Mutating a minibinder against a viral GIY-YIG domain-containing protein

The starting design was a 73-residue minibinder with three helices, and the model could not settle on how it sat against its target. That target was a GIY-YIG domain-containing protein from a viral metagenome, possibly a single domain of the full protein. All structures and binding effects described here were predicted by computer, and none was measured at the bench.

Target sequence: MNQNYIIYLLINSNHNKTYIGITNNQIRRIRQHNGEITGGAKYTTSNKQNGEWQYYGWIKSKDSILIKNRALSIEKKIKIKSKKSKGSPIERRINAINILLLENNDLEFMIYNH

Starting binder sequence: MSKKEIEKEQKKAQKKLLKQQKEQVKNLSEKEQKEFYKSLDKYKKKYGVKNFFDYVEAFSLALGEILIKKQNQ

Computed backbone of the complex, before any changes:
Amino acid sequence: MNQNYIIYLLINSNHNKTYIGITNNQIRRIRQHNGEITGGAKYTTSNKQNGEWQYYGWIKSKDSILIKNRALSIEKKIKIKSKKSKGSPIERRINAINILLLENNDLEFMIYNH
Amino acid sequence: MSKKEIEKEQKKAQKKLLKQQKEQVKNLSEKEQKEFYKSLDKYKKKYGVKNFFDYVEAFSLALGEILIKKQNQ
């Protein structure tokens, strides 16, 4: 079975911390990060005291599936580019994502809207 | 792809991203849209918008700020 991945961006409710990751199940993944079920990352679960985590947005393929290995590669590139960027945590993530999109025409970034 | 072809495809991708985000702004209430444009002006001043890339980045940050506030209400 082909699994379709996204690269997601989280922000905490205090807006001072971000997290970048990949998933094929957005609904379960945010619950994990907020400690509602097991499997959350140590960074997000240990930082829950600074406010609940929510999706800011995600990257997906426009017209095809995004396989896990490519999603992991993109995630790593975003993390590297973020470290080189200036500004607040979210500003660095947005800068890194926009640069990545210039390099990857088949990807798109969606800001999360409830 | 030549350098010019790459730049053309990059600009096309940025225009598509902006179009999608403009649709999200149109779906906001009038109050939320006013808040969005105020935030957009803030980010435009912060980055000193010099090109289309800077504008798209400021737009993304303003939209994300407003949508996050809406979600937390």

Each round mutated the best design so far, called the baseline, and was compared with it. All mutations were in the binder.

Round 1 made p.Leu63Ile in helix 3, where the leucine had no assignable contacts for lack of a reliable pose. Predicted binding was reduced, and the starting design stayed as the baseline. The variant could not be placed with confidence either, so no contact explained the loss.

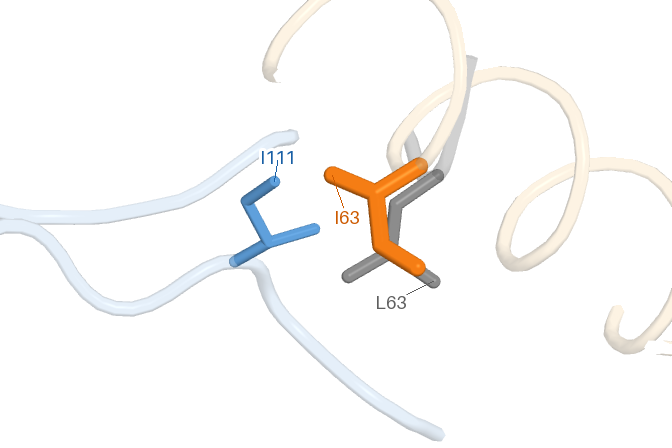
Binder mutation p.Leu63Ile near target Ile111, with the old side chain in gray, the new one in orange and the target residue in blue. In every panel, a dashed line is a polar contact in that particular model; the discussion ignores those that don't recur across predictions.

Round 2 tried p.Ser60Thr, also in helix 3 and also at a residue with no defined partners. The result was a large predicted gain, and the variant became the baseline. The binder now took up a definite position, with Thr60 resting against target Ile94. Threonine keeps the hydroxyl of serine and adds a methyl group, which probably gave the helix a small hydrophobic anchor on the isoleucine.

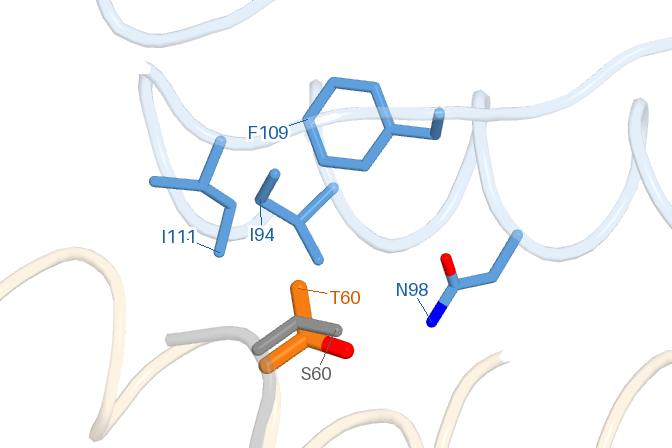
Binder mutation p.Ser60Thr with target Ile94, Asn98, Phe109 and Ile111.

Round 3 introduced p.Phe53Lys in helix 3, where the phenylalanine lay against Asn98, Ile99 and Leu102 on a target helix. By the model, this variant was far less likely to bind, and it was dropped. Lys53 reached only target Leu102. The likely cost was the exchange of a broad nonpolar ring for a flexible, charged side chain over a largely hydrophobic patch.

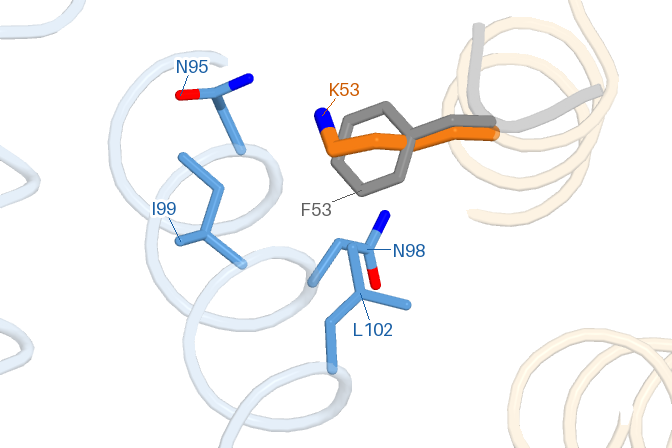
Binder mutation p.Phe53Lys with target Asn95, Asn98, Ile99 and Leu102.

In round 4, p.Glu23Lys reversed the charge of a helix 1 residue that had no lasting contact with the target. Predicted binding was essentially unchanged, and the baseline kept Glu23. The lysine found no regular partner either, which suggested that this position lay outside the interface.

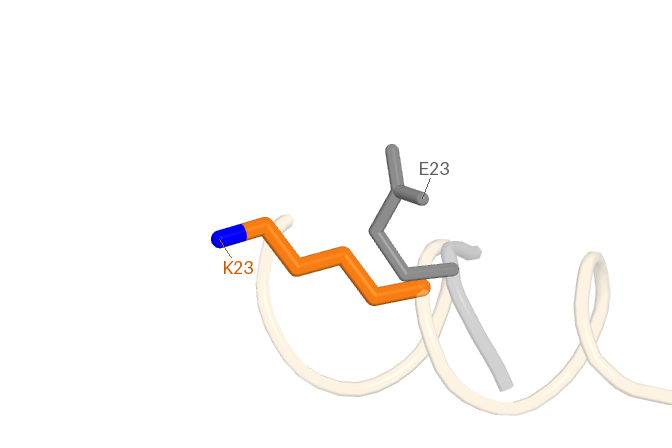
Binder mutation p.Glu23Lys, with no target residue near enough to be drawn.

Round 5 made p.Leu61Ala, shortening a helix 3 side chain that leaned on target Glu91 and Ile94. A large predicted loss followed, so Leu61 stayed. The alanine variant no longer had a dependable pose. A lone methyl group probably could not span the distance to the target helix, leaving Ile94 without one of its hydrophobic partners.

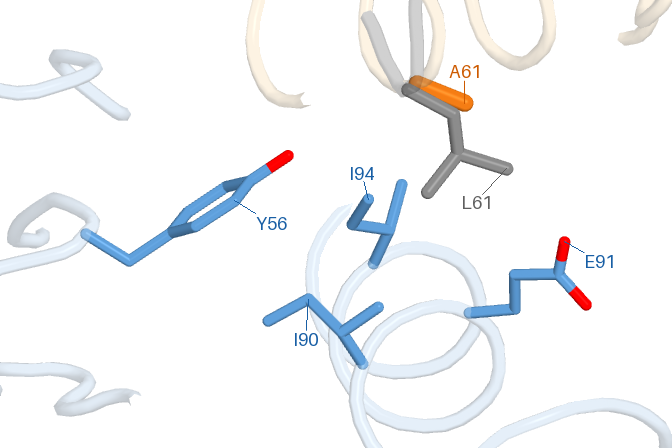
Binder mutation p.Leu61Ala with target Tyr56, Ile90, Glu91 and Ile94.

Round 6 tested p.Gln10Arg in helix 1. The glutamine touched target Leu102 and made a hydrogen bond to its backbone. The mutation was predicted to be harmful and was not kept. Arg10 still lay against Leu102 but made no such bond, and binder Phe53 lost contact with target Ile99. The longer, charged side chain may have fitted this edge poorly and shifted the packing nearby.

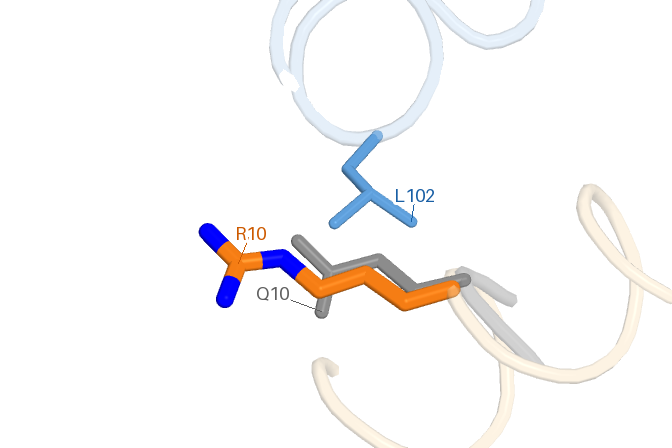
Binder mutation p.Gln10Arg beside target Leu102.

Round 7 combined p.Lys46Glu in helix 2 with p.Phe53Tyr in helix 3. Lys46 had formed a salt bridge with target Glu91, while Phe53 covered target Asn98, Ile99 and Leu102. The pair was far inferior by the score, and neither mutation was carried forward. Glu46 put a negative charge near Glu91, and Tyr53 retained only the Leu102 contact. Either the broken salt bridge or the extra hydroxyl at a nonpolar patch could have been responsible, and this round did not separate them.

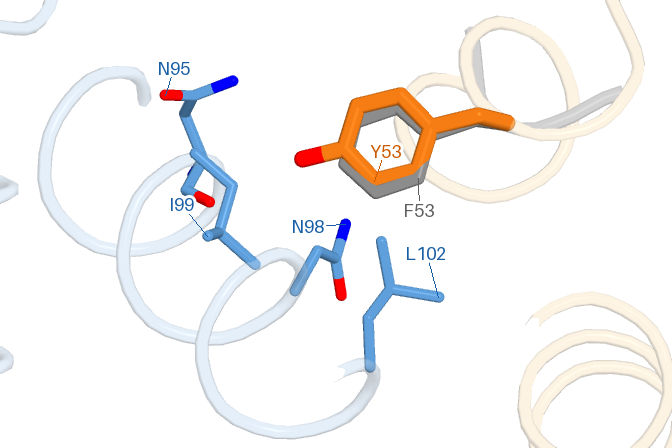
Binder mutation p.Phe53Tyr with target Asn95, Asn98, Ile99 and Leu102.

Round 8 paired p.Lys16Leu in helix 1 with p.Gly64Lys in helix 3. Lys16 sat near the like charge of target Lys62, and Gly64 just grazed target Tyr56 and Ile111. Predicted binding was sharply reduced, leaving the baseline as it was. The model could no longer place the binder reliably. Removing a charge repulsion would ordinarily help, so crowding by Lys64 was a plausible cause, though the two mutations were confounded.

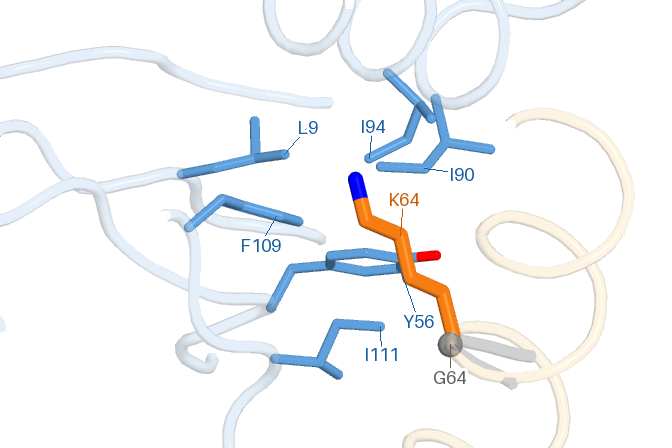
Binder mutation p.Gly64Lys, laid onto the earlier design's pose, among target Leu9, Tyr56, Ile90, Ile94, Phe109 and Ile111.

Round 9 changed the same glycine alone, with p.Gly64Leu, at its light contact with target Tyr56 and Ile111. This was predicted to be very harmful, and Gly64 was retained. Again no trustworthy pose emerged. Since a hydrophobic side chain was not accepted even beside hydrophobic target residues, size was the likely problem here, and perhaps for lysine too. Glycine may have let helix 3 lie close to the target's strands.

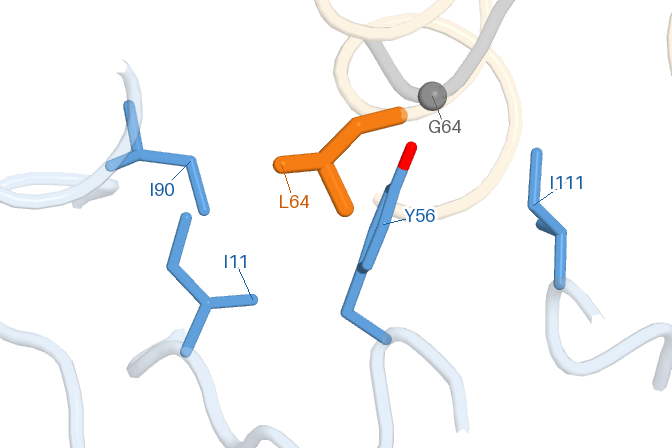
Binder mutation p.Gly64Leu with target Ile11, Tyr56, Ile90 and Ile111.

Round 10 brought together p.Glu9Lys in helix 1 and p.Glu57Asn in helix 3. Glu9 only brushed target Asn105, whereas Glu57 lay against target Asn95 and Asn98 and hydrogen-bonded to Asn95. Predicted binding improved, and both mutations entered the baseline. Lys9 remained at the fringe near Asn105, but Asn57 hydrogen-bonded to both Asn95 and Asn98. Binder Gln24 also gained a hydrogen bond to the backbone of target Ile111. An amide can both donate and accept hydrogen bonds, which suits a pair of asparagines, although neither mutation was tested alone and the gain belonged to the two together.

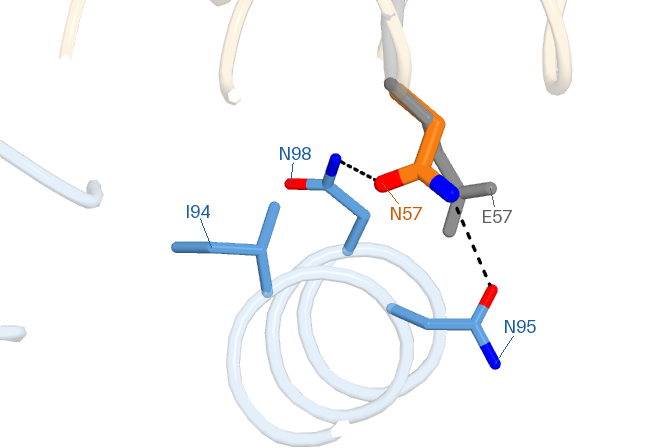
Binder mutation p.Glu57Asn with target Ile94, Asn95 and Asn98.

Round 11 made p.Gln71Arg near the end of helix 3. The glutamine hydrogen-bonded to target Gln54 and His114 and rested against the histidine. The mutation was predicted to be harmless but offered no clear advantage, so it was not adopted. Arg71 instead bonded to the backbone of target Tyr55 and lay on target Tyr112, while binder Gln24 lost its bond to target Ile111. One set of contacts seemed to have replaced another of similar worth.

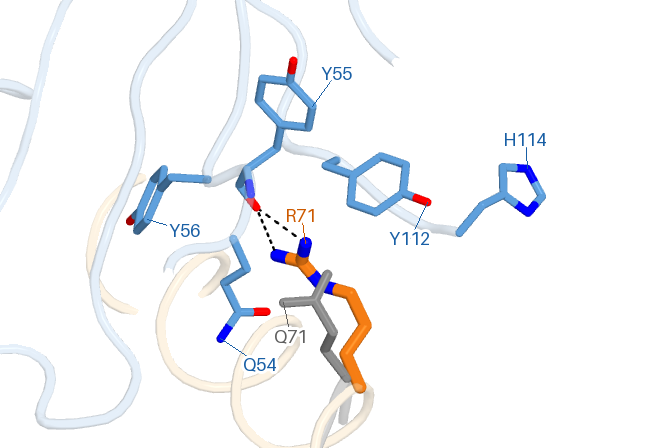
Binder mutation p.Gln71Arg with target Gln54, Tyr55, Tyr56, Tyr112 and His114.

Round 12 tried p.Phe53Leu, replacing the ring that sat on target Asn98, Ile99 and Leu102. This variant was superior by the score and became the baseline. Leu53 itself touched only Ile99, but the contacts of helix 1 rearranged. Binder Leu17 took over target Leu102 from binder Gln10 and Gln14, binder Gln20 moved from target Met110 to Glu108, and binder Gln24 gained a hydrogen bond to the backbone of target Phe109. A smaller side chain that was still nonpolar may have allowed helix 1 to settle more favorably.

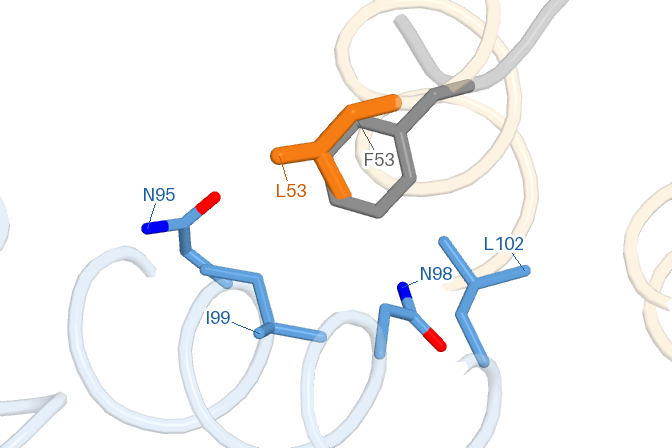
Binder mutation p.Phe53Leu with target Asn95, Asn98, Ile99 and Leu102.

In round 13, p.Ala13Ile enlarged a helix 1 residue that only skimmed target Leu102 and Asn105. The outcome was a predicted loss, and Ala13 stayed. Ile13 did press against Leu102, binder Gln20 regained target Met110, and binder Lys16 was no longer close to target Lys62. However, binder Gln24 lost both its bond to the target Phe109 backbone and its contact with Met110. The extra bulk probably displaced helix 1, gaining local packing at a cost farther along.

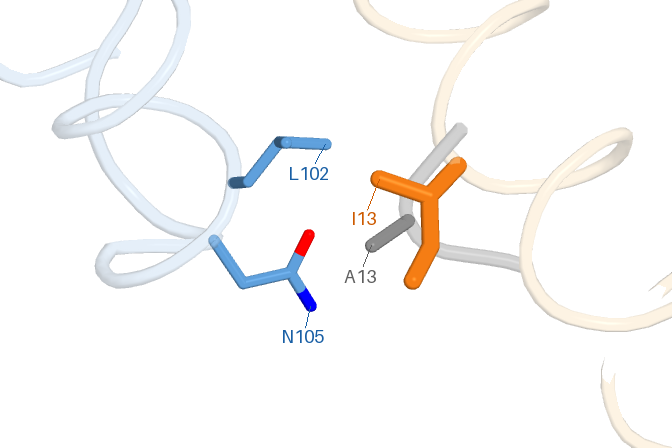
Binder mutation p.Ala13Ile with target Leu102 and Asn105.

Round 14 made p.Phe52Tyr, adding a hydroxyl to a helix 3 ring that rested on target Leu102. The model rated the variant less likely to bind, and it was set aside. Tyr52 kept the Leu102 contact, but the bond from binder Gln24 to the target Phe109 backbone disappeared. The local contacts did not explain how the hydroxyl had this effect.

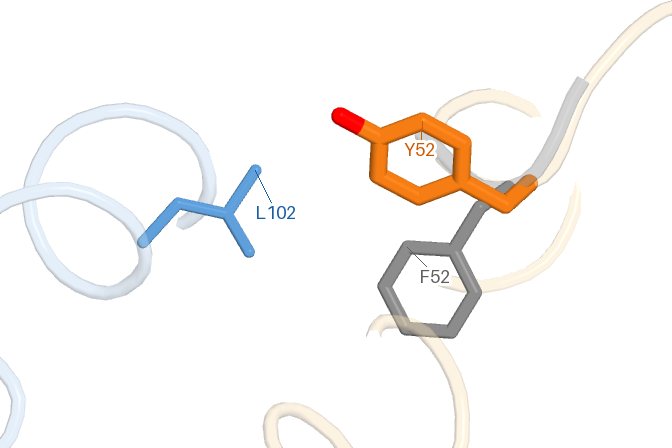
Binder mutation p.Phe52Tyr beside target Leu102.

Round 15 tested p.Gln21Glu at a helix 1 position with no persistent target partner. Predicted binding was reduced, and the baseline stood. Glu21 had no stable contact either, yet binder Gln20 slid from target Glu108 to Met110, and binder Gln24 let go of target Phe109 and Met110. The new negative charge may have been unwelcome in the neighborhood of Glu108, but no direct contact supported that idea.

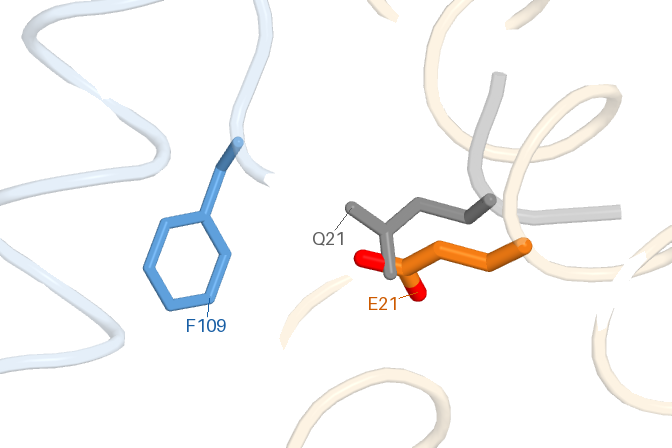
Binder mutation p.Gln21Glu near target Phe109.

Round 16 introduced p.Leu17Ser in helix 1, where the leucine nestled against target Asn98, Leu101 and Leu102. The variant was inferior by the score, so Leu17 was kept. Ser17 touched only Leu101. Binder Ala13 and Gln14 came into contact with Leu102 as binder Phe52 left it, and binder Gln24 again lost target Phe109 and Met110. A small polar residue probably could not cover the two target leucines, and its neighbors seemed unable to make up the difference.

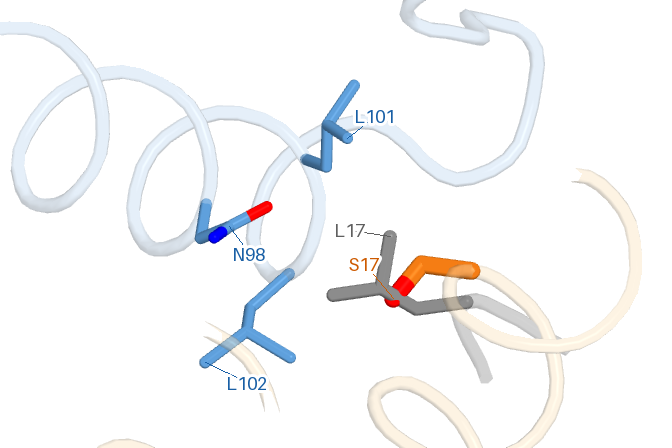
Binder mutation p.Leu17Ser with target Asn98, Leu101 and Leu102.

Round 17 combined p.Ala13Ile and p.Gln71Arg. Ala13 lightly touched target Leu102 and Asn105, while Gln71 in this baseline lay on target Tyr112 and hydrogen-bonded to its backbone and to target Gln54. Together the mutations were predicted to be harmful, and both were discarded. Ile13 hardly reached Leu102, and Arg71 bonded to the target Tyr55 backbone while lying against Tyr112 and His114. Binder Gln20 picked up target Met110, but binder Gln24 lost target Phe109 and Met110, and binder Ile68 lost target Gln54. The resemblance to round 13 pointed to Ile13 as the likelier cause.

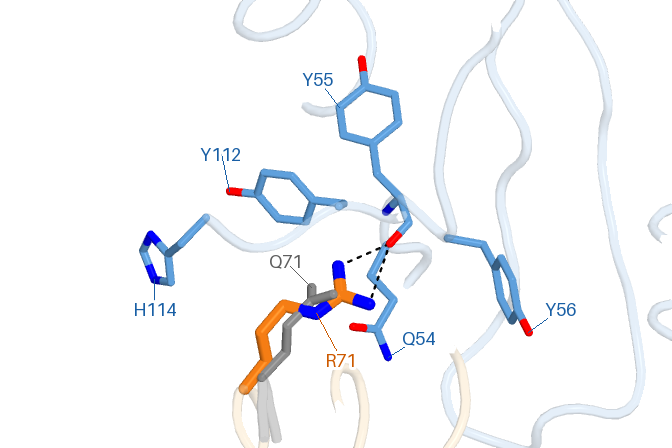
Binder mutation p.Gln71Arg among target Gln54, Tyr55, Tyr56, Tyr112 and His114.

Round 18 made p.Tyr47Asp in helix 2, where the tyrosine both touched and hydrogen-bonded to target Glu91. Predicted binding was about the same, and the baseline kept Tyr47. Asp47 gave up those contacts and placed a like charge near Glu91, so the contacts alone did not account for the tolerance. Exposure to water may have weakened both the old bond and the new repulsion. The result also cautioned against blaming round 7 simply on a negative charge near Glu91.

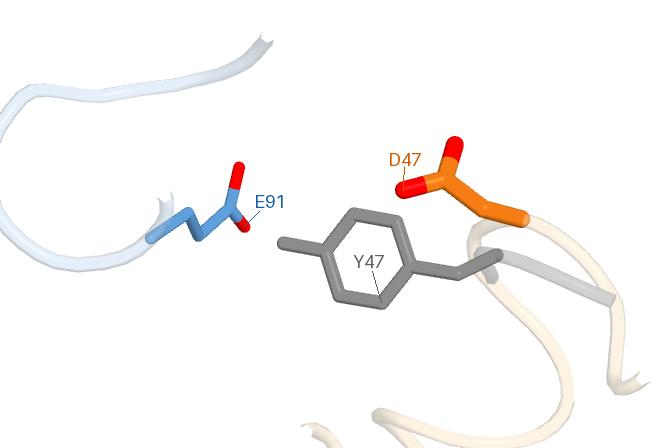
Binder mutation p.Tyr47Asp beside target Glu91.

Round 19 paired p.Gln10Asp with p.Gln71Arg. Gln10 no longer had a consistent target contact, and Gln71 engaged target Gln54 and Tyr112. The pair gave a predicted loss and was not retained. Asp10 found no partner, while Arg71 kept the glutamine's contacts and added a bond to the target Tyr55 backbone. Binder Gln20 shifted from target Glu108 to Met110, and binder Gln24 lost target Phe109 and Met110. Aspartate is a poor helix former and may have disturbed helix 1, though the arginine had been tested alone only on an earlier baseline.

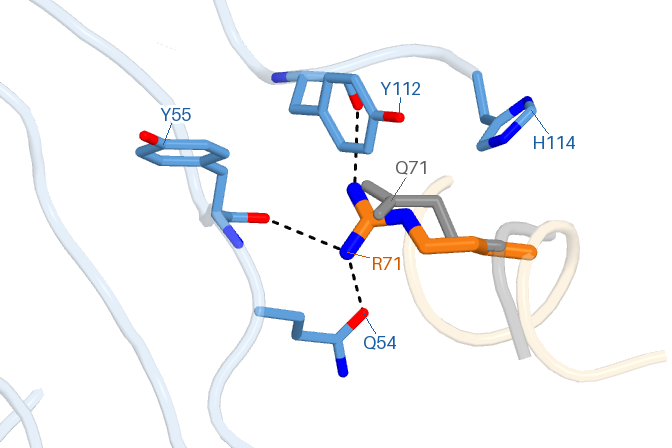
Binder mutation p.Gln71Arg with target Gln54, Tyr55, Tyr112 and His114.

The best design overall came from round 12 and carried p.Glu9Lys, p.Phe53Leu, p.Glu57Asn and p.Ser60Thr. Its predicted binding was greatly improved over the start, and its interface was modelled with confidence.

Final binder sequence: MSKKEIEKKQKKAQKKLLKQQKEQVKNLSEKEQKEFYKSLDKYKKKYGVKNFLDYVNAFTLALGEILIKKQNQ

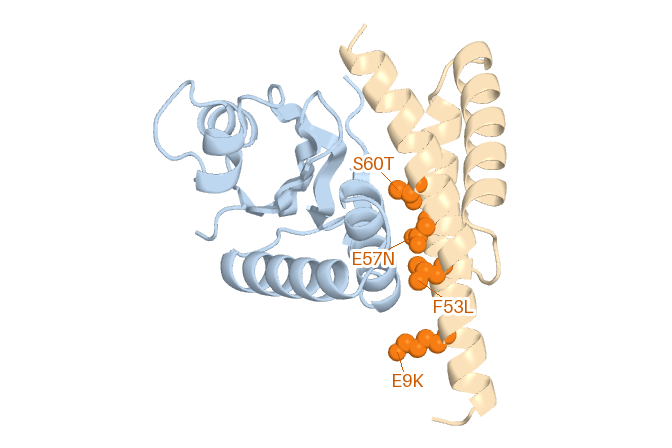
The whole final complex, with the target in pale blue, the binder in pale orange and the side chains that differ from the start as orange spheres.

Taken together, the predictions favored a binder that laid helix 3 closely across the target's helical and strand surfaces. At its center they favored threonine at binder position 60, which in the final design touched target Ile94 and Phe109 and hydrogen-bonded to Asn98. Beside it, they preferred leucine at 61 to cover target Ile90, Glu91 and Ile94, and glycine at 64, apparently to leave room. Position 53 did best with a compact hydrophobic side chain on target Ile99, and 52 with phenylalanine on target Leu102. Asparagine at 57 matched target Asn95 and Asn98, though its benefit was seen only together with binder Lys9. Binder Leu63 and Leu67 covered target Ile111, and binder Ile68 met target Gln54 and Tyr56, but the needs of these positions were little explored.

On helix 1, the predictions favored leucine at 17 against target Leu101 and Leu102, a small residue at 13, and a placement that let Gln24 bond to the backbone of target Phe109 and Ile111. Gln24 was never mutated, but its bond to Phe109 vanished in every variant of the final design with reduced predicted binding. Binder positions 23, 47 and 71 each tolerated the one substitution tried there. The model disfavored bulk at 13 or 64, trimming the leucines at 17 or 61, added polarity at 52 or 53, and an acidic residue at 21, and neither variant that replaced Gln10 matched its baseline.